The target is signal peptidase I from Actinomycetes.

Target sequence: MSIAAGNAFEDGSPYRGWIVGNFIEPADNVRNSSDVEIKWGVHKAGEERAEWTTGETRTSIMFLISGHFVQKLPDREVELAKPGDYVMWGPGVLHAWQALEDSTMLTVRWGAS

Starting nanobody, numbered sequentially along the chain: QVQLQESGGGLVQPGGSLRLSCAASGFTVSGASMSWVRQAPGEGREWVSSIFRVGGSIYYADSVKGRFTIARDNVKNTLYLLMDSLKSDDTAVYYCAKRGSIIGSRVSPTYWGQGTQVTVSS

Computed backbone of the complex, before any changes:
């Protein structure tokens, strides 16, 4: 399968919003990748990740597509308020978040060790 | 002008308790994300706990969960760290911080206090 096209929200639904990664079936799907993971995150106003994550082994970047979103980090708070605003963090960085409005986010992560 | 002044450090035996205070001026503690960070001799700074402006959520490092409590008093404009069941590994200078923020392209720096020494020894 050399081509994929669709809708990120619909296609990510079976995978908790992830549209690219090594868990995509079938394994010959062009969306199946060991190099990168890509997520289309859709969040209602007030939705939050209240639990502090233990971190991720990959480098991550998260873009605001629409809405208003806050990333909470141990050393700062990053408020994403305008489309194209982003936050990027390295492996193992603890984080949490809250959507201040209905928000759509694009997350890309790579570089698993 | 943002100023932070820590107090309440001292010498304590293992298993003991201390309450650190951080008097704030130039901003309200309820309107900011605040942290405690510690530094042992010859080591880098280690994040201990935060209380966030958005949602008022509280987080702890695994090394202090269940033993330390972060709190704030909005009347006194003061941040606290209540430390119980202290261990020798908790020996450090403890800093209060007003955490920096980024809103779009606007960057606010982190502001630090001068620190207060906590020493845990028998």
């Amino acid at each position: 399968m050399s081509i994929a096209a669709g809708n990120a929200f619909e296609d990510g639904s079976p995978y908790r919003g992830w549209i690219v990664g090594n868990f995509i079936e079938p394994a010959d799907n062009v969306r199946n990748s060991s190099d990168v993971e890509i997520k289309w995150g859709v969040h209602k106003a007030g939705e939050e990740r209240a639990e502090w994550t233990t971190g991720e082994t990959r480098t991550s970047i998260m873009f605001l597509i629409s809405g208003h979103f806050v990333q909470k980090l141990p050393d700062r708070e990053v408020e994403l308020a305008k489309p194209g605003d982003y936050v990027m963090w390295g492996p193992g960085v603890l984080h949490a978040w809250q959507a201040l409005e209905d928000s759509t986010m694009l997350t890309v992560r790579w570089g698993a060790s | 002008q943002v100023q932070l002044q820590e107090s309440g450090g001292g010498l304590v035996q293992p298993g003991g308790s201390l309450r650190l205070s951080c008097a704030a001026s130039g901003f309200t503690v309820s309107g900011a994300s605040m942290s405690w960070v510690r530094q042992a001799p010859g080591e880098g700074r280690e994040w201990v706990s935060s209380i966030f402006r958005v949602g008022g959520s509280i987080y702890y490092a695994d090394s202090v969960k269940g033993r330390f409590t972060i709190a704030r008093d909005n009347v006194k404009n003061t941040l606290y760290l209540l430390m119980d069941s202290l261990k020798s590994d908790d020996t450090a200078v403890y800093y209060c911080a007003k955490r920096g923020s980024i809103i779009g392209s606007r960057v606010s720096p982190t502001y630090w206090g001068q620190g207060t020494q906590v020493t845990v020894s028998s």

All structures and outcomes described here are computed predictions, and none has been checked by experiment.

The first mutant introduces S35W, R53A and I103Y into the nanobody. By the score it is far inferior to the starting design, which remains the parent, meaning the best design so far. In the parent, R53 in CDR2 forms salt bridges with target E77 and E79, I103 in CDR3 rests against target E79, and S35 in CDR1 grazes target P74. The mutant has no reliable pose. Lost charge pairing is a plausible cause, although either added aromatic ring could contribute.

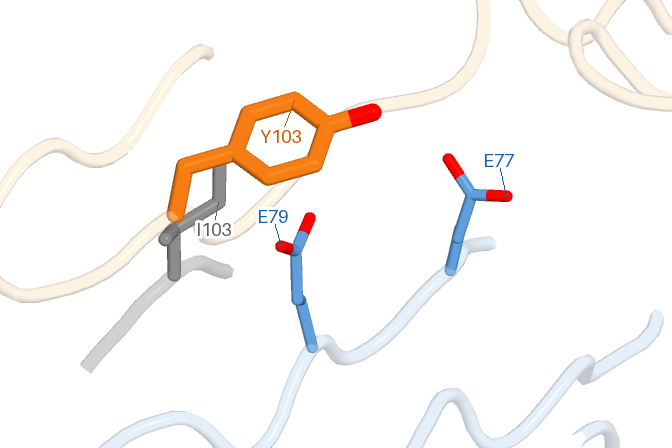
I103Y is laid onto the parent's pose near target E77 and E79, with the old side chain gray, the new one orange and target residues blue. In every panel, a dashed line is a polar contact in that particular model; only those that persist from model to model count as bonds in the text.

F52K and S57Q, both in CDR2, give a mutant that scores as far inferior. The parent's F52 lies against target W52, K72 and E77, while its S57 hydrogen-bonds to target K72. The mutant cannot be placed with confidence, but lysine would remove an aromatic surface and bring a positive charge near the target's own lysine. Glutamine may also be too long to reproduce the serine's bond.

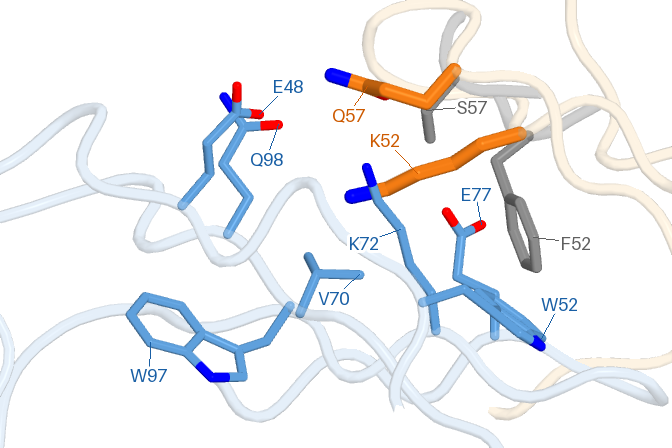
F52K and S57Q are laid onto the parent's pose near target W52, K72 and E77.

The combination of Y59F, G100T and G104E is superior by the score and becomes the parent. In CDR3, T100 keeps the glycine's backbone hydrogen bond with target E77 and adds side-chain packing against target R76. In CDR2, F59 loses the tyrosine's bond to the backbone of target A50, but still lies against target A50, W52 and A96 and now meets E51 too. Binder E104 only skims the surface. The added packing at position 100 is an attractive explanation, though this mutant does not isolate it.

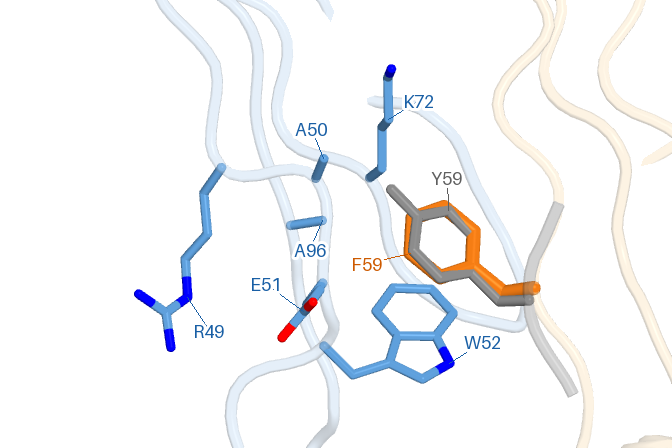
Y59F is shown with target A50, E51, W52 and A96.

With R53V and S101D, the design is far inferior by the score. Valine cannot replace the arginine's salt bridges to target E77 and E79, and aspartate puts a negative charge where binder S101 lightly touched target E77. No dependable pose emerges, perhaps because both edits make the binder less complementary to this acidic patch.

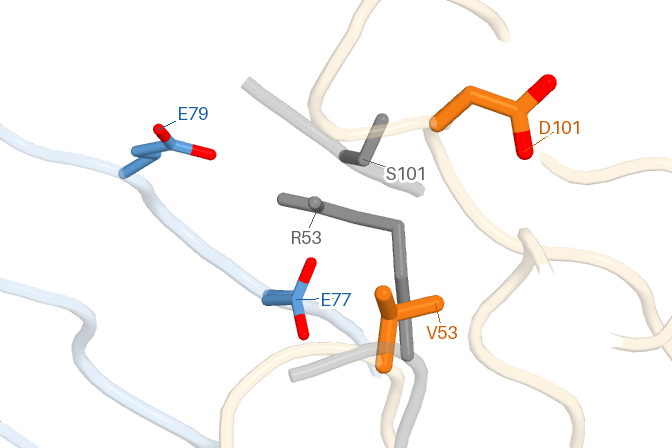
R53V and S101D are laid onto the parent's pose beside target E77 and E79.

The next mutant, carrying S50R, V54I and T100S, scores as inferior to the parent. Binder S50 had hydrogen-bonded to the backbone of target P74; R50 instead bonds to the backbone of target D75 and forms a salt bridge with target E77. Binder I54 keeps a backbone bond to target K72 but loses the one to E77, and binder S100 has no stable contact. The pose shifts, separating binder R53 from its salt bridge with target E77 and framework W47 from target W52. The new arginine may therefore displace existing interactions more than it supplements them.

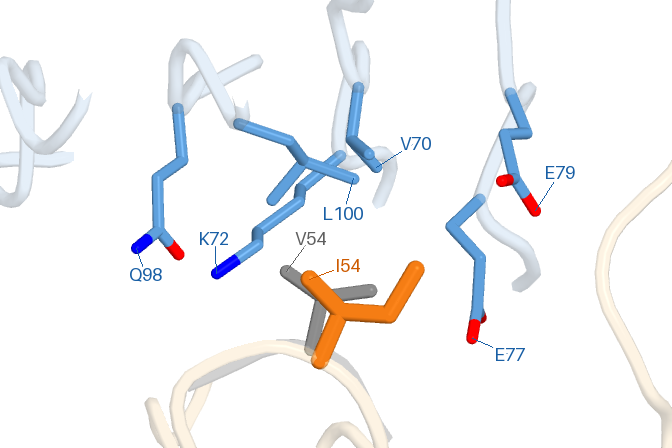
V54I is shown among target V70, K72, E77, E79 and L100.

Pairing T100N with I103Y produces a far inferior score. N100 retains the backbone bond with target E77 but gives up the packing on target R76, while Y103 rests on target E79 much as isoleucine did. The lost packing may matter, but the contacts do not account well for so large a drop.

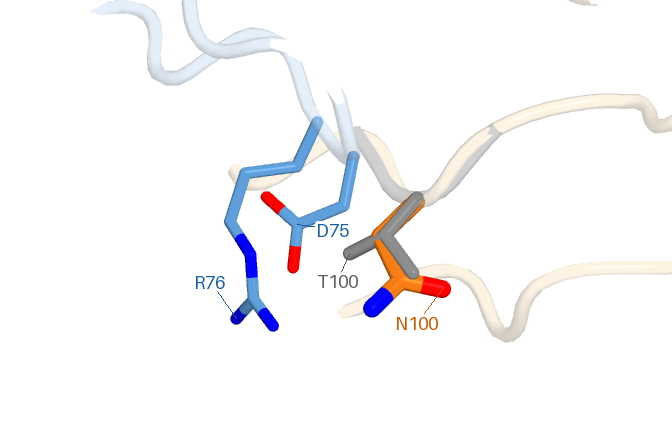
T100N is shown beside target D75 and R76.

G55S and F59Y together are far inferior by the score. The parent's G55 sits at the edge of contact with target Q98, and the mutant has no trustworthy pose. Because the starting design accommodates Y59, suspicion falls on G55S. Glycine permits backbone angles that other residues disfavor, and CDR2 may need that freedom here.

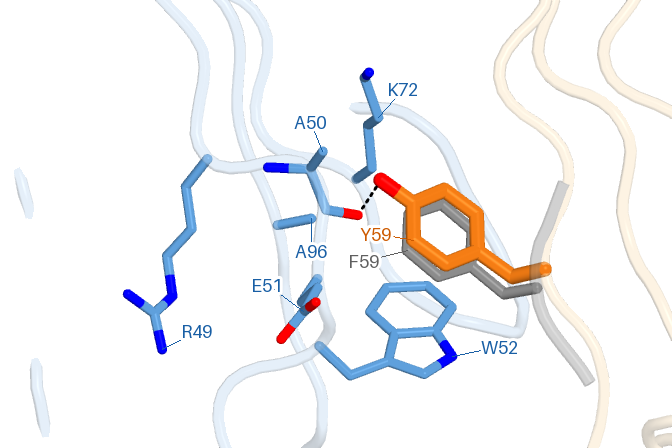
F59Y is shown near target A50, E51, W52 and A96.

A mutant with S50G and R53Y also scores as far inferior. Glycine removes the hydroxyl that bonds to the backbone of target P74, and tyrosine offers no positive charge to target E77 and E79. With no reliable pose to inspect, the loss of these polar interactions is a reasonable inference, and the bulk of tyrosine appears not to compensate.

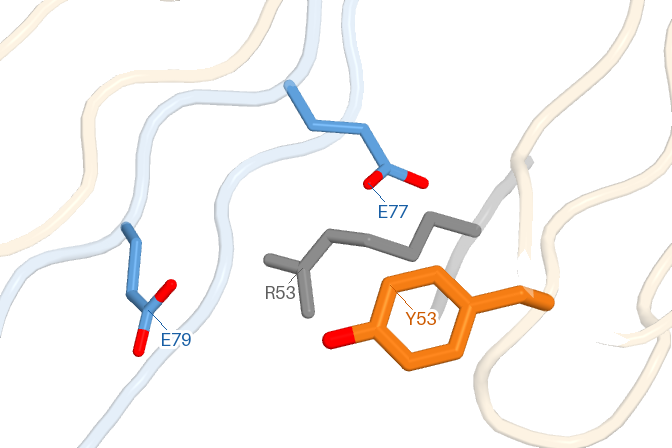
R53Y is shown with target E77 and E79.

F52Y and F59Y add a hydroxyl to each of two CDR2 rings, and the result is far inferior by the score. Y52 gains a hydrogen bond to the backbone of target L73, and Y59 gains one to that of target A50. However, Y52 no longer packs against target E77, binder S50 loses its bond to target P74, and binder V54 loses its packing on target K72. Accommodating the hydroxyl at binder position 52 may disturb its neighbors by more than the new bond is worth.

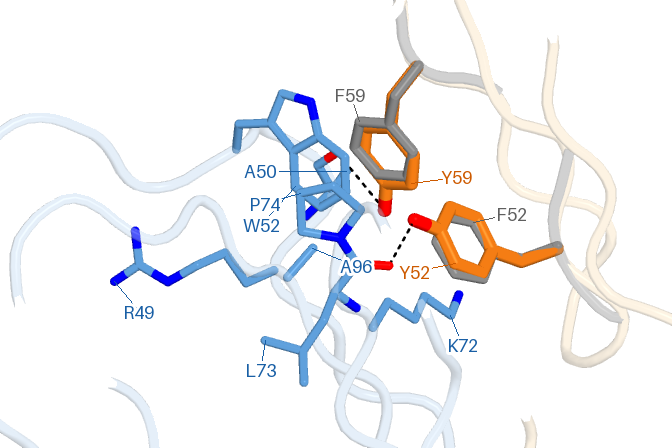
F52Y and F59Y are shown with target A50, W52, K72, L73 and P74.

The score places the S33I and V54T mutant as far inferior to the parent. In CDR1, I33 trades the serine's hydrogen bond to target E77 for packing against target R76 and E77. T54 hydrogen-bonds to that glutamate and touches target L100, but loses the valine's packing on target V70, K72, E77 and Q98. Each edit may have the less suitable polarity for its site, with hydrocarbon beside a carboxylate and a hydroxyl where a methyl group fitted.

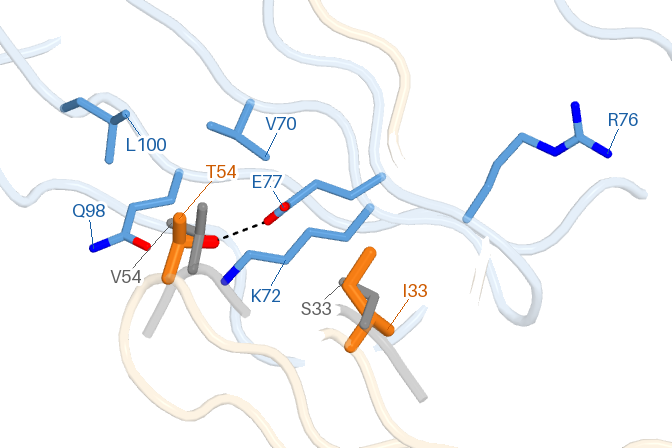
V54T and S33I are shown among target V70, K72, R76, E77 and Q98.

S33F, I102V and I103M make a mutant that is inferior by the score. V102 preserves the backbone bonds with target E77 and E79 and the packing on V78, and M103 still lies against target E79. F33 spreads over target D75, R76 and E77 but cannot supply the serine's hydrogen bond, and binder S50 loses its bond to target P74. The visible losses point toward S33F without proving it responsible.

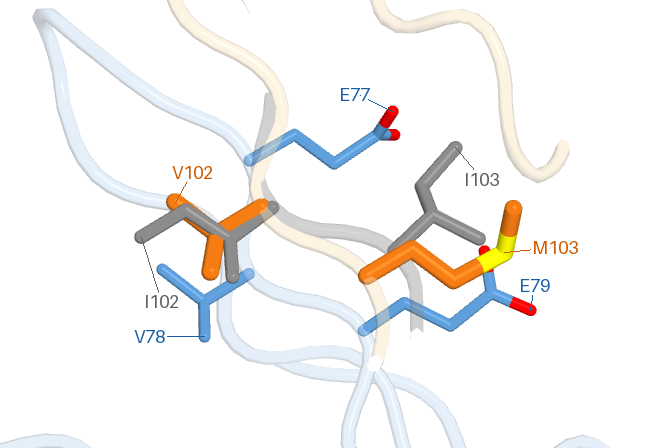
I102V and I103M are shown along target E77, V78 and E79.

Combining S33T with I102V gives a superior score, and both edits pass into the parent. T33 keeps the hydrogen bond to target E77, and V102 keeps both the backbone pairing and the contact with target V78. These unchanged contacts do not explain the gain. Threonine's branch may help orient its hydroxyl, and valine, like isoleucine, suits an extended backbone.

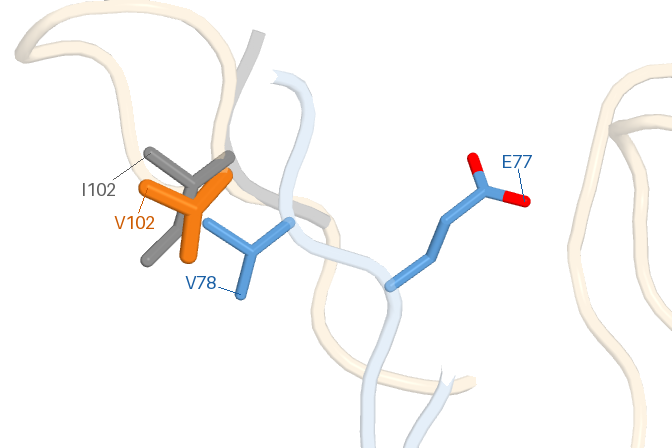
I102V is shown beside target E77 and V78.

The mutant bearing S57D and T100N is far inferior by the score. Aspartate might be expected to pair with target K72, the partner of binder S57, but no convincing pose supports that idea. Asparagine at binder position 100 has already been seen to forfeit packing on target R76, so either edit could be at fault.

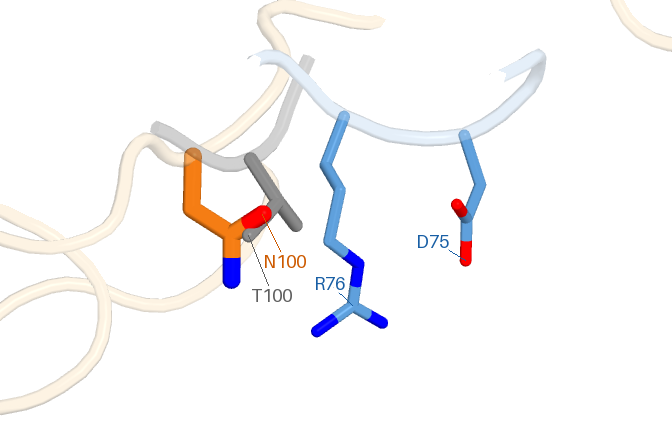
T100N is shown near target D75 and R76.

T100V with E104R scores as inferior. V100 reproduces the threonine's packing on target R76 and its backbone bond with target E77, suggesting that a branched shape suffices for those contacts. R104 only brushes target E79, K82 and D85, while neighboring binder I103 loses its packing on target E79. That loss may explain the decline, although the missing threonine hydroxyl could also count.

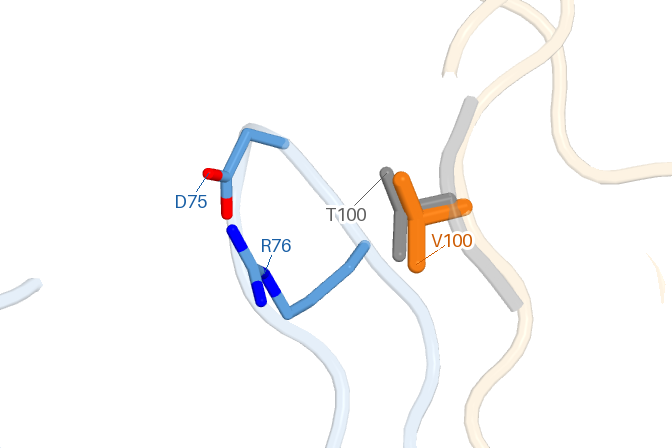
T100V is shown with target D75 and R76.

F59Y and E104G restore two starting residues, and the mutant is superior by the score, so it becomes the parent. Y59 regains the bond to the backbone of target A50 while resting against target A50, W52 and A96. G104 remains peripheral, but removes a negative charge near target E79 and D85. Either change could help. The result also suggests that G55S and F52Y were the liabilities when they accompanied F59Y.

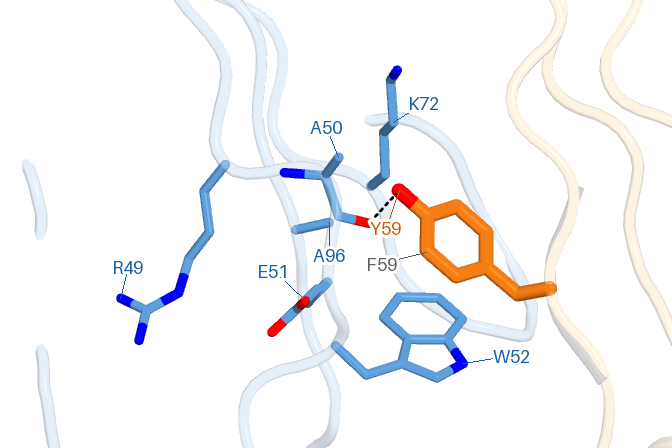
F59Y is shown beside target A50, E51, W52 and A96.

With T33F, S35W and S101N, the score is about level, and the parent is retained. F33 exchanges a hydrogen bond to target E77 for packing on target D75, R76 and E77. W35 reaches target D75, and N101 hydrogen-bonds to target E79. Elsewhere, binder R53 and R99 gain hydrogen bonds involving backbone atoms, but binder T100 loses its hold on target R76 and E77. Gains and losses appear to cancel.

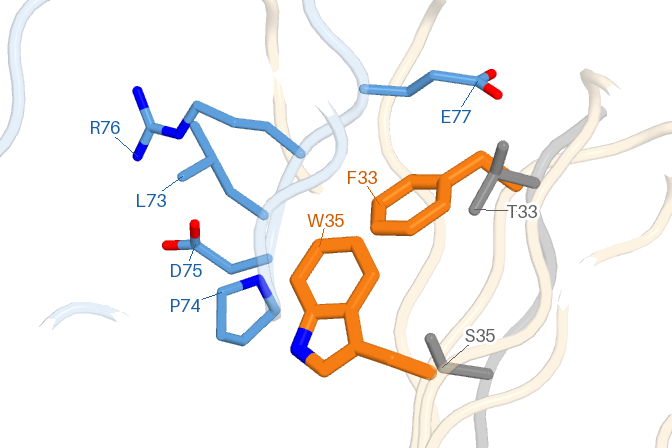
T33F and S35W are shown with target P74, D75, R76 and E77.

R53Y, T100N and V102F yield a far inferior score. The edits remove the arginine that pairs with target E77 and E79, replace the threonine lying against target R76, and put a large ring where valine meets target V78. The mutant has no reliable pose, possibly because charge pairing and the fit of CDR3 suffer together.

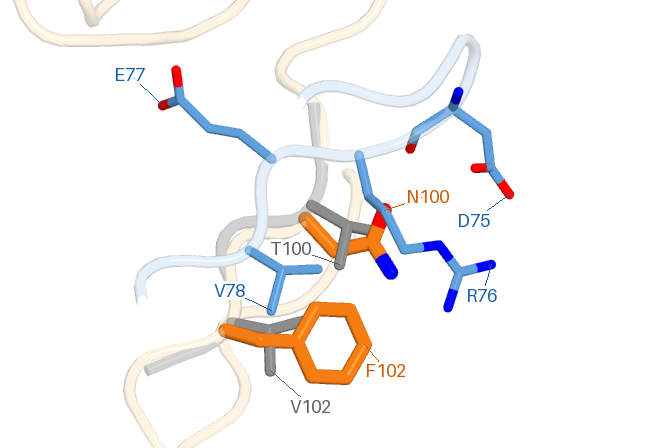
V102F and T100N are shown along target D75, R76, E77 and V78.

The best design overall is the parent established by F59Y and E104G. It differs from the start by S33T, G100T and I102V and is far superior to it by the score, with an interface predicted at moderate confidence.

Final sequence: QVQLQESGGGLVQPGGSLRLSCAASGFTVSGATMSWVRQAPGEGREWVSSIFRVGGSIYYADSVKGRFTIARDNVKNTLYLLMDSLKSDDTAVYYCAKRTSVIGSRVSPTYWGQGTQVTVSS

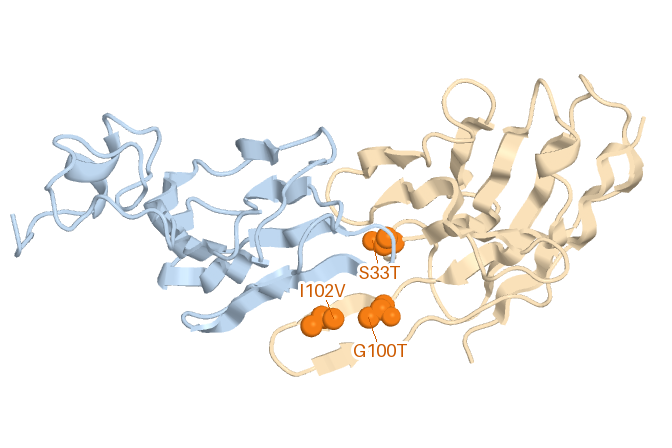
The final complex is shown with the target pale blue, the binder pale orange and the side chains that differ from the start as orange spheres.

The predictions favor a binder organized around the target strand from R76 to E79. CDR3 pairs with its backbone through positions 100 and 102, where the small branched side chains of threonine and valine rest on target R76 and V78. Binder R99 and I103 flank this pairing, against target D75 and E79. The strand's glutamates are best met by arginine at binder position 53 and a small hydroxyl-bearing residue at 33.

Beside that strand, the predictions favor aromatic rings at binder W47, F52 and Y59 around target W52, a compact nonpolar V54 against target V70 and K72, and serines at binder positions 50 and 57 to bond with target P74 and K72. Glycine is retained at binder positions 55 and 104. Since the edits come in groups, the cautions are inferences: the predictions disfavor replacing R53, adding charge or a hydroxyl at binder position 52, placing asparagine at 100 or tyrosine at 103, and gaining new contacts at the expense of established ones.